The target is a DUF3293 domain-containing protein from Flavobacteriales.

Target sequence: MIPTTLLEAYKATCYEIIDPKVAIFIGQENEALQTFLKENEITNWCFITAWNPFSNALPTEENSALNESLRLDLKDYKILEAQGKDTIGNWPPEPSFFVANISEDQAIALGNKYQQNAIVYGTINETARLITLVPIAS

Starting minibinder sequence: MSVEERIEKVRERFKENMREAIEKLNIPPELVEEVKEKGFNRMQIMSWEKGVALTKEEQFEVMKEAAEEVLKEREEQ

The two are predicted to dock like this:
């Protein structure tokens, strides 16, 4: 289950494409993101990582191997290096990928494969949303 | 090693540590699932607060605290 404290952290996270630098926040209007999507012909996208499956920190070497596996799973998509930056806790920046033109079903399948609590998904002209992959704790 | 094997090794390591804690703490069978849920949720929060992996000993202490909380709640009912 996802603890409420962690769910709030996920909602407050800055989901950042590293280059070009584009910051994404859940549920917020984002002109910079929409311009980036339009200029790059991106209709749907996700923000996803293989870092820390089960939301339990692992050694960096284990996490890096998982992210390289996720990169291989994404070989047929356009991806950009990204990171999740925790704004309310002490979590270090979490290496991630922005994935262009991926269906919601495919994004969910990958998040489940890598045992993530949640992923971020969006469509052009809409705000970014958090998709939880496990139940929220009461 | 495949991604599936890596994830399974992580899962099995976590399950084994929880099983060992349940045995060492002599948790009543009817409470095991509740203690596992609370312990797992506390581990996620502690890992997030610490910013690094919990050691096996830290995971045991979290399970102990979860068990104590469950037992205390039952005594108050």
């Amino acid at each position: 289950m996802i603890p409420t404290t962690l769910l709030e952290a996920y909602k407050a996270t800055c989901y950042e494409i590293i280059d070009p630098k584009v910051a994404i926040f859940i549920g917020q209007e984002n002109e910079a993101l929409q311009t980036f999507l339009k200029e790059n012909e991106i209709t749907n996208w996700c923000f996803i990582t293989a870092w820390n499956p089960f939301s339990n920190a692992l050694p960096t070497e284990e996490n890096s191997a998982l992210n390289e596996s996720l990169r291989l799973d994404l070989k047929d998509y356009k991806i950009l290096e990204a990171q999740g930056k925790d704004t309310i806790g002490n979590w270090p920046p979490e290496p991630s990928f922005f994935v262009a033109n991926i269906s919601e079903d495919q994004a969910i399948a990958l998040g489940n494969k890598y045992q993530q609590n949640a992923i971020v998904y969006g469509t052009i002209n809409e705000t970014a949303r958090l998709i939880t992959l496990v139940p929220i704790a009461s | 090693m495949s991604v599936e094997e890596r994830i399974e090794k992580v899962r099995e390591r976590f399950k084994e540590n929880m099983r060992e804690a349940i045995e060492k703490l002599n948790i009543p069978p009817e409470l095991v699932e509740e203690v596992k849920e609370k312990g797992f949720n506390r581990m996620q929060i502690m890992s997030w607060e610490k910013g690094v992996a919990l050691t096996k000993e830290e995971q045991f202490e979290v399970m102990k605290e979860a068990a104590e909380e469950v037992l205390k709640e039952r005594e108050e009912q």

All structures and binding effects here are model predictions, so experiments might show something different.

## Mutant 1

Will the target be bound less tightly after the binder edits V3I, R6M and R11A?

Result: No, about equally tightly in the prediction. In the binder's first helix, I3 trades target K113 for L66, and M6 still rests against target A65 and L66. A11 keeps touching target F54 but loses arginine's hydrogen bond to Q115. These changes may be minor or may offset one another. The starting design remains the running best.

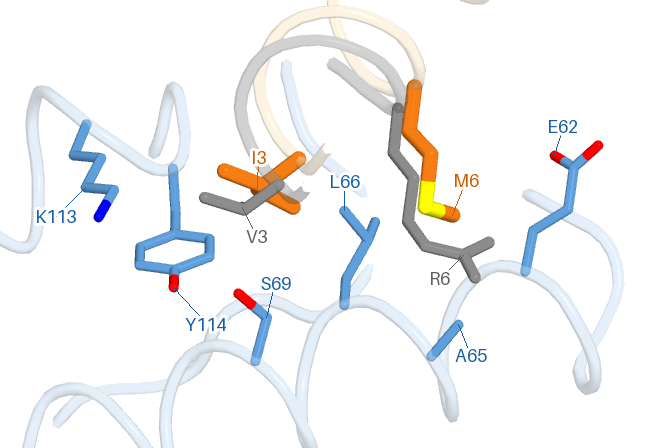
V3I and R6M near target A65, L66, S69 and Y114, with old side chains gray, new ones orange and target residues blue. Throughout, dashed lines are the polar contacts of just the one model drawn; the text counts only contacts that most of the models share.

## Mutant 2

S47D: good idea or bad idea for binding?

Result: Bad idea; predicted binding drops sharply. S47, in the binder's second helix, hydrogen-bonds to the backbone of target A57. The mutant cannot be placed reliably, but a charged aspartate plausibly makes a poor substitute for a small hydroxyl so close to backbone.

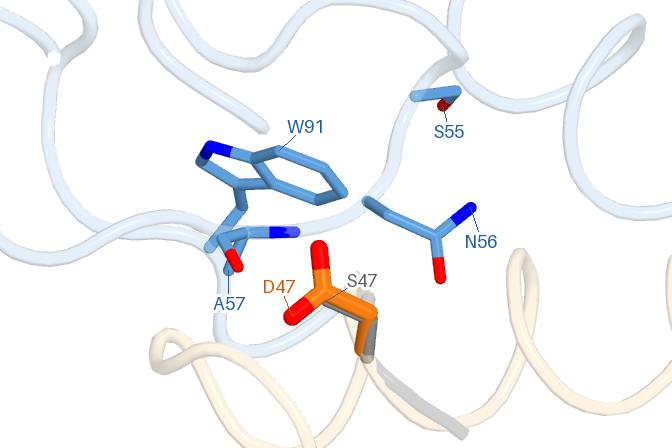
S47D laid onto the earlier design's pose, beside target S55, N56, A57 and W91.

## Mutant 3

Is the binder worse than the running best after R13H, V52K and A53V?

Result: Yes, it is predicted to bind worse. Beforehand, R13 in the first helix forms a salt bridge with target E62, while in the binder's loop V52 grazes target A57 and A53 lies against A57 and L58. The new arrangement is uncertain. A shorter, mostly neutral histidine could forfeit the salt bridge, though no edit can be singled out.

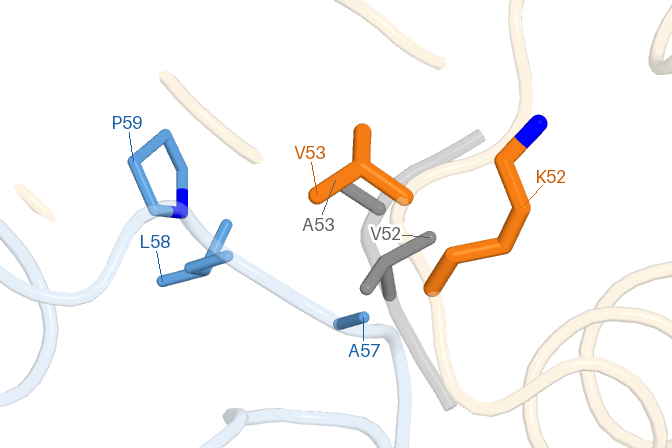
A53V and V52K beside target A57, L58 and P59.

## Mutant 4

Does E4M render the binder less effective at binding the target?

Result: Yes, far less effective, by prediction. Binder E4, early in the first helix, only brushes target K113, and the mutant has no dependable placement. Losing a negative charge near that lysine may matter, but so slight a contact does not explain so large a drop.

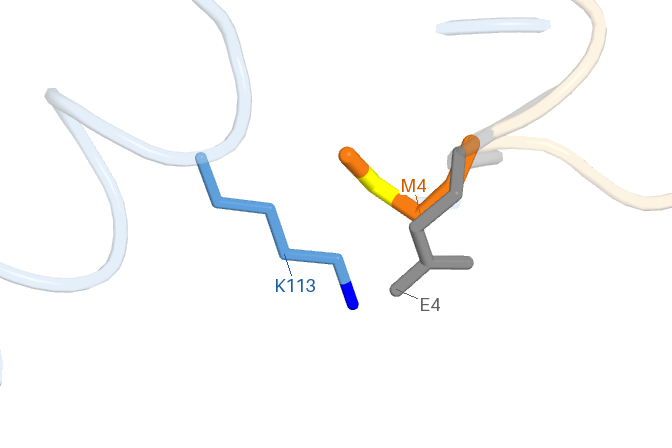
E4M beside target K113.

## Mutant 5

Will the target be bound less tightly after R13M, N41S and E49Y?

Result: Yes, the modelled binding is much weaker. Methionine cannot keep binder R13's salt bridge to target E62. In the second helix, N41 originally touches target P3, and the backbone of E49 hydrogen-bonds to target N90. How the mutant sits is unclear, and any of the edits could contribute.

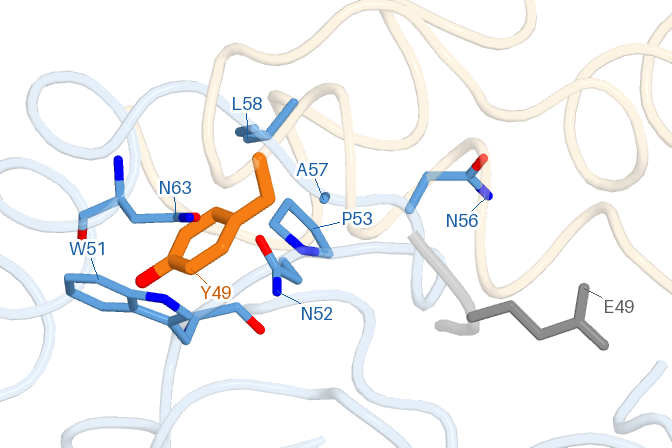
E49Y laid onto the earlier design's pose, with target W51, N52, N56 and L58.

## Mutant 6

Is S47F a good idea or a bad idea for binding?

Result: A bad idea; computed affinity falls. Phenylalanine lacks the hydroxyl that serine offers the backbone of target A57, and no trustworthy pose emerges. Together with S47D, this suggests that the position needs a small, neutral hydrogen-bonding side chain.

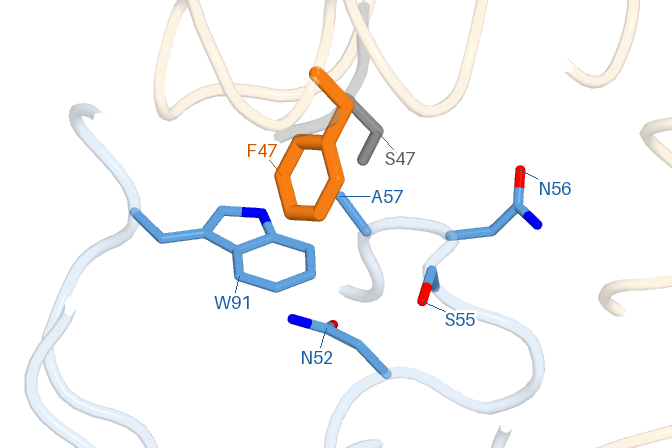
S47F among target N52, S55, N56, A57 and W91.

## Mutant 7

Is this a worse binder after N41M than the running best is?

Result: No, it is predicted to bind better. In the second helix, M41 keeps asparagine's contact with target P3 and also reaches target M1. A longer, nonpolar side chain probably suits these greasy residues at the start of the target chain. N41M is carried forward.

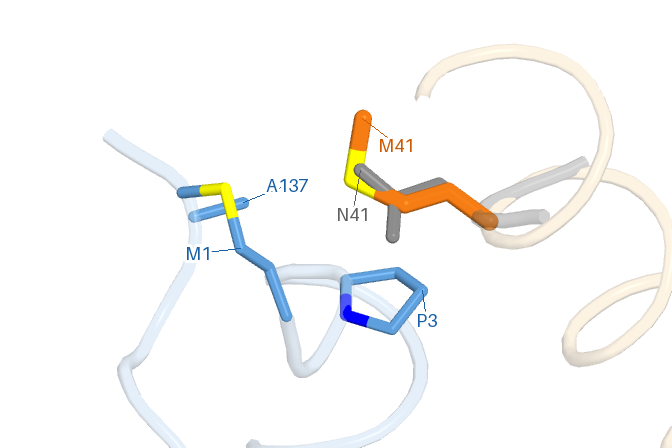
N41M with target M1, P3 and A137.

## Mutant 8

Do F14I, I45F and S47D make the binder less effective at binding?

Result: Yes, it is expected to be far less effective. In the running best, F14 of the first helix lies against target F54 and N56, I45 of the second meets target P3, and S47 touches target N56 while bonding to the A57 backbone. The mutant's contacts cannot be trusted. S47D was damaging alone and may suffice, leaving the other edits unjudged.

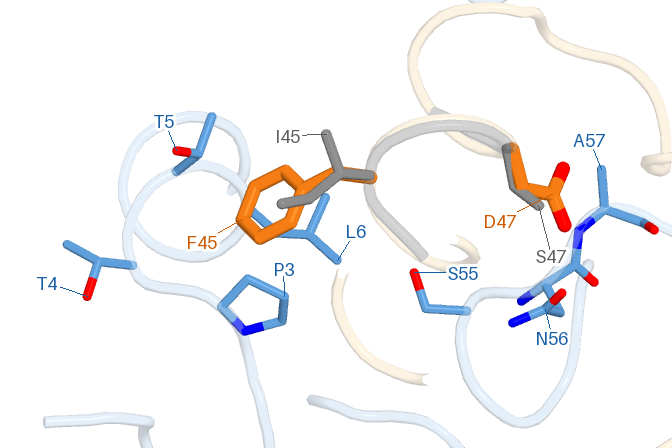
S47D and I45F laid onto the earlier design's pose, near target P3, L6, N56 and A57.

## Mutant 9

Will the target be held less tightly after W48Y and A53P?

Result: No, more tightly, as modelled. Late in the second helix, Y48 retains tryptophan's contacts with target T5, L6, A9 and W91 and a hydrogen bond to D86. It loses target I88 but adds a hydrogen bond to the G89 backbone. In the binder's loop, P53 extends alanine's contact with target L58 to A57 and P59. Both the new hydroxyl and the stiffer loop could help, and both edits join the running best.

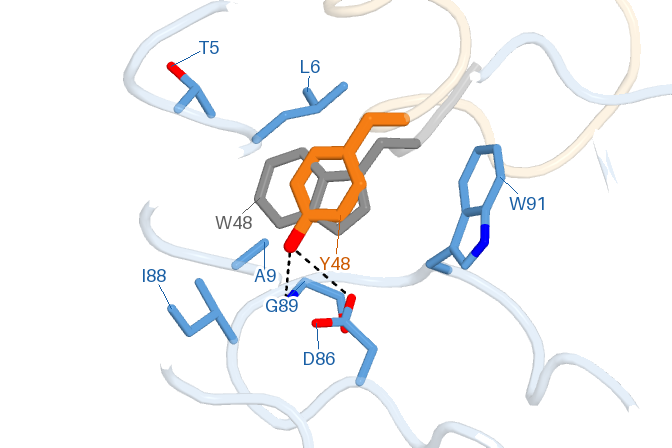
W48Y among target L6, A9, D86, G89 and W91.

## Mutant 10

E23K: good or bad for binding?

Result: Neither, really. Predicted binding holds steady. Neither side chain at this first-helix position makes lasting contact with the target, which probably explains why reversing the charge is tolerated. The edit is not kept.

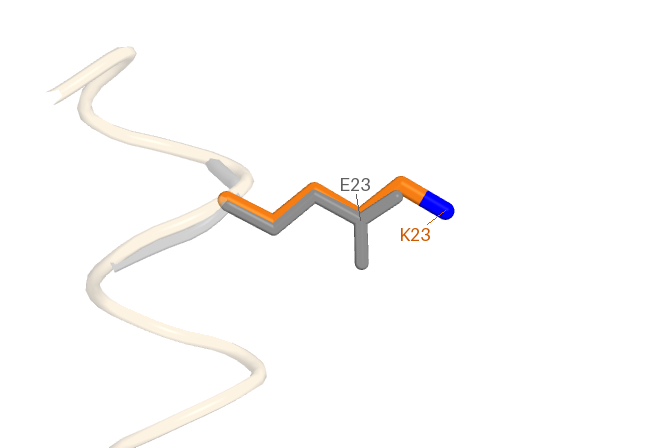
E23K, with no target residue close enough to draw.

## Mutant 11

Does P53L leave a worse binder than the running best?

Result: Yes, it binds far worse in the prediction. Leucine in the binder's loop still meets target A57 and L58 but misses P59. Among other shifts, binder Q44 loses its hydrogen bond to target N117. Proline's ring may hold a loop shape that a larger nonpolar side chain cannot maintain.

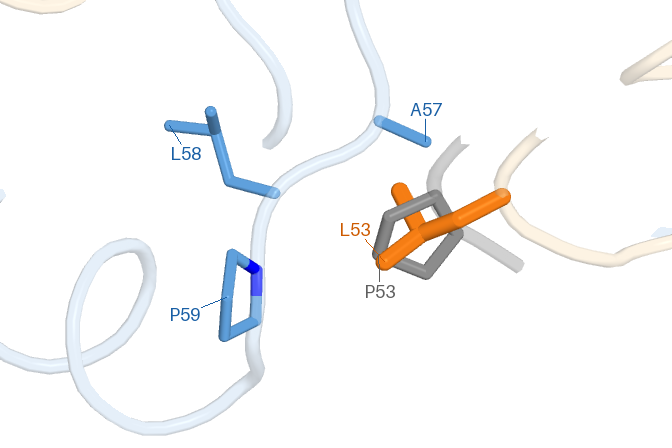
P53L beside target A57, L58 and P59.

## Mutant 12

Do E37S and Y48V render the binder less effective?

Result: Yes, far less effective in the model. In the second helix, S37 barely reaches target M1, which glutamate rests against. V48 touches only target S55 and W91, giving up T5, L6, A9 and the hydrogen bonds to D86 and G89. Losing the aromatic side chain seems the likelier cause, although it is not isolated.

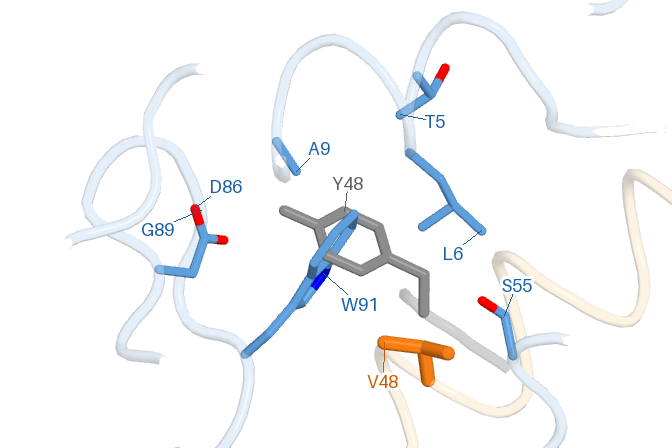
Y48V with target L6, A9, S55, D86 and W91.

## Mutant 13

Will the target be bound less tightly after E37R and P53E?

Result: Yes, much less tightly, by prediction. Binder R37 loses glutamate's contact with target M1, and binder M41 lets go of it too. In the loop, E53 keeps target L58 and P59 but loses A57. This fits a need for proline, though the losses at M1 may also count.

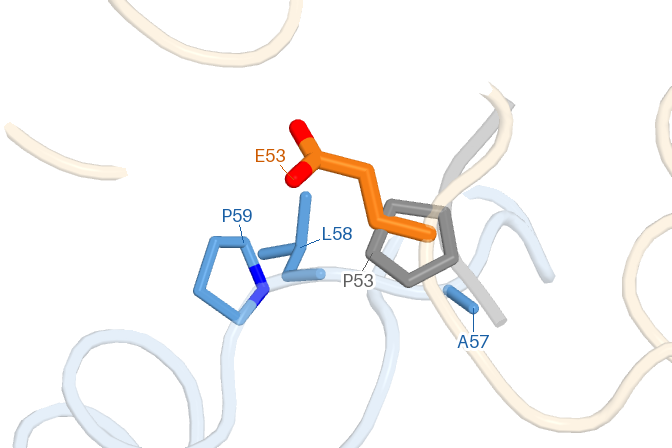
P53E beside target A57, L58 and P59.

## Mutant 14

R11Y with E49M: good idea or bad idea?

Result: Bad idea; modelled binding drops. Binder Y11 lies against target F54 just as arginine does, and binder position 49 has no lasting contact before or after. Binder Y48 slips off target T5, but the contacts offer no clear explanation.

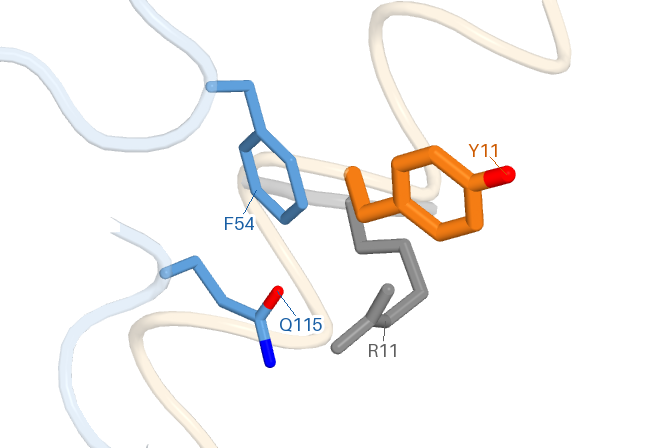
R11Y near target F54 and Q115.

## Mutant 15

Is the binder worse than the running best after E4F, R13H and Q44I?

Result: Yes, it is predicted to bind far worse. In the running best, E4 and R13 form salt bridges with target K113 and E62, respectively. Q44, in the second helix, sits against target P3 and S55 and hydrogen-bonds to N117 and the M1 backbone. The mutant's pose is unresolved, but removing so much polar pairing together is a plausible cause.

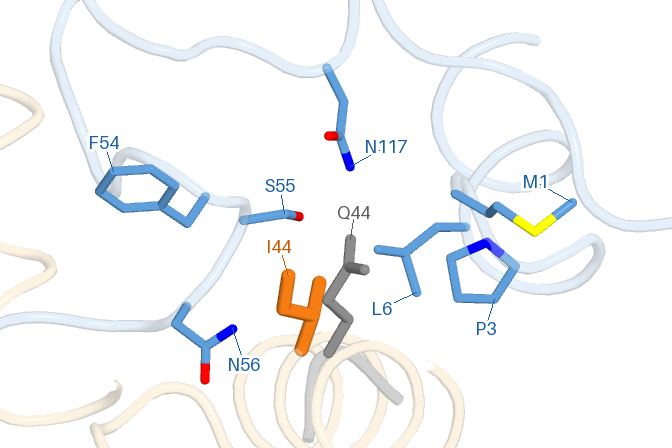
Q44I laid onto the earlier design's pose, among target M1, P3, S55 and N117.

## Mutant 16

Do F14Y, K36Y and M43L make the binder less effective at binding the target?

Result: No, more effective, as computed. Binder Y14 keeps phenylalanine's contacts with target F54 and N56. In the second helix, position 36 stays clear of the target, and L43 drops methionine's faint touch on target N56. Elsewhere, binder I7 gains a contact with target Q115 and binder E8 hydrogen-bonds to it, so the benefit may be indirect. All three edits are carried forward, with none credited alone.

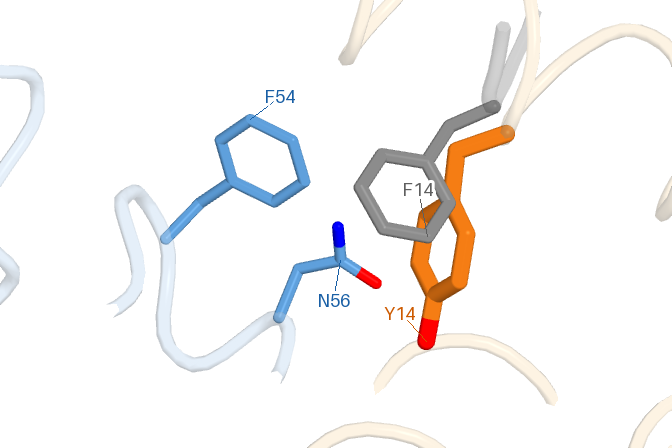
F14Y beside target F54 and N56.

## Mutant 17

Will the target be held less tightly after I7L, R11N and F40W?

Result: Yes, far less tightly in the prediction. In the first helix, L7 keeps isoleucine's partners, target P53, L66, Y114 and Q115. In the second, W40 still meets target F54. Binder N11 retains a hydrogen bond to target Q115 but leaves F54, as does binder Y14. Poorer coverage of that aromatic ring may underlie the drop.

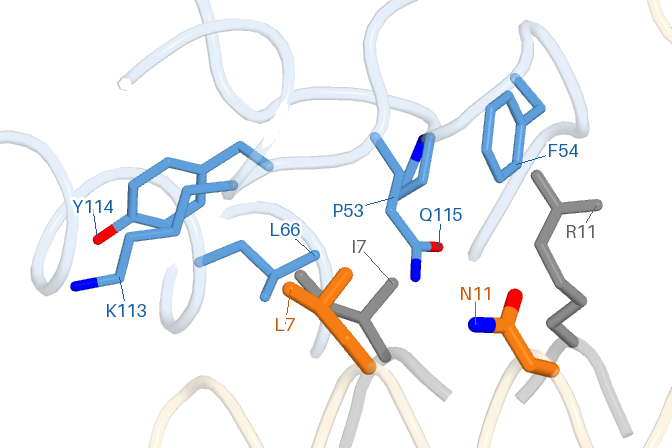
I7L and R11N with target P53, F54, L66, Y114 and Q115.

## Mutant 18

R6L: good idea or bad idea for binding?

Result: Bad idea; predicted affinity falls steeply. Binder R6 has no stable contact in the running best, whereas leucine reaches target L66. Other contacts come and go, with binder I7 losing target P53 and binder E8 its bond to target Q115. These shifts do not clearly explain the drop, particularly as R6M was tolerated alongside other edits in mutant 1.

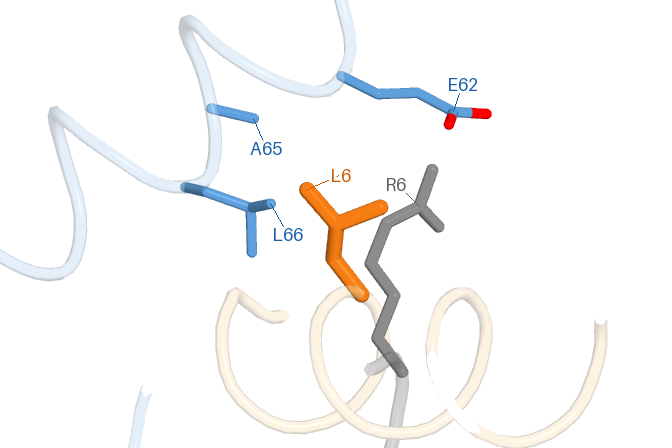
R6L near target E62, A65 and L66.

## Which design comes out best?

Mutant 16 does, carrying F14Y, K36Y, N41M, M43L, W48Y and A53P. It is predicted to bind far better than the starting design, with a confidently modelled interface.

Final sequence: MSVEERIEKVRERYKENMREAIEKLNIPPELVEEVYEKGFMRLQIMSYEKGVPLTKEEQFEVMKEAAEEVLKEREEQ

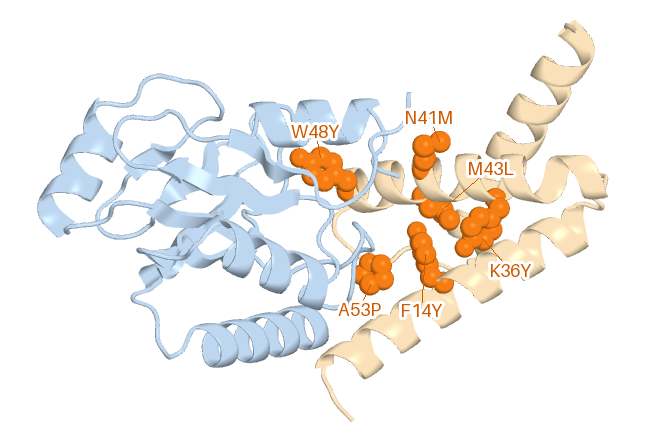
The whole final complex, with the target pale blue, the binder pale orange and side chains that differ from the start as orange spheres.

## What does this target want from a binder?

In the binder's second helix, the predictions favor nonpolar methionine at 41 against target M1 and P3, and small, neutral serine at 47 for the target's A57 backbone. They also favor proline at loop position 53 against target L58 and P59, and glutamate at 4 near target K113. Single edits support each choice.

Combined edits suggest, less firmly, an aromatic residue at binder position 48 near target L6 and A9, and hydrogen-bonding glutamine at 44. They also support keeping binder R11, Y14 and F40 around target F54, with binder I7 and E8 meeting target Q115.

The predictions disfavor aspartate or phenylalanine at binder position 47, leucine at 6 or 53, and methionine at 4. A greasier side chain is thus no general route to tighter predicted binding, even when it adds a contact.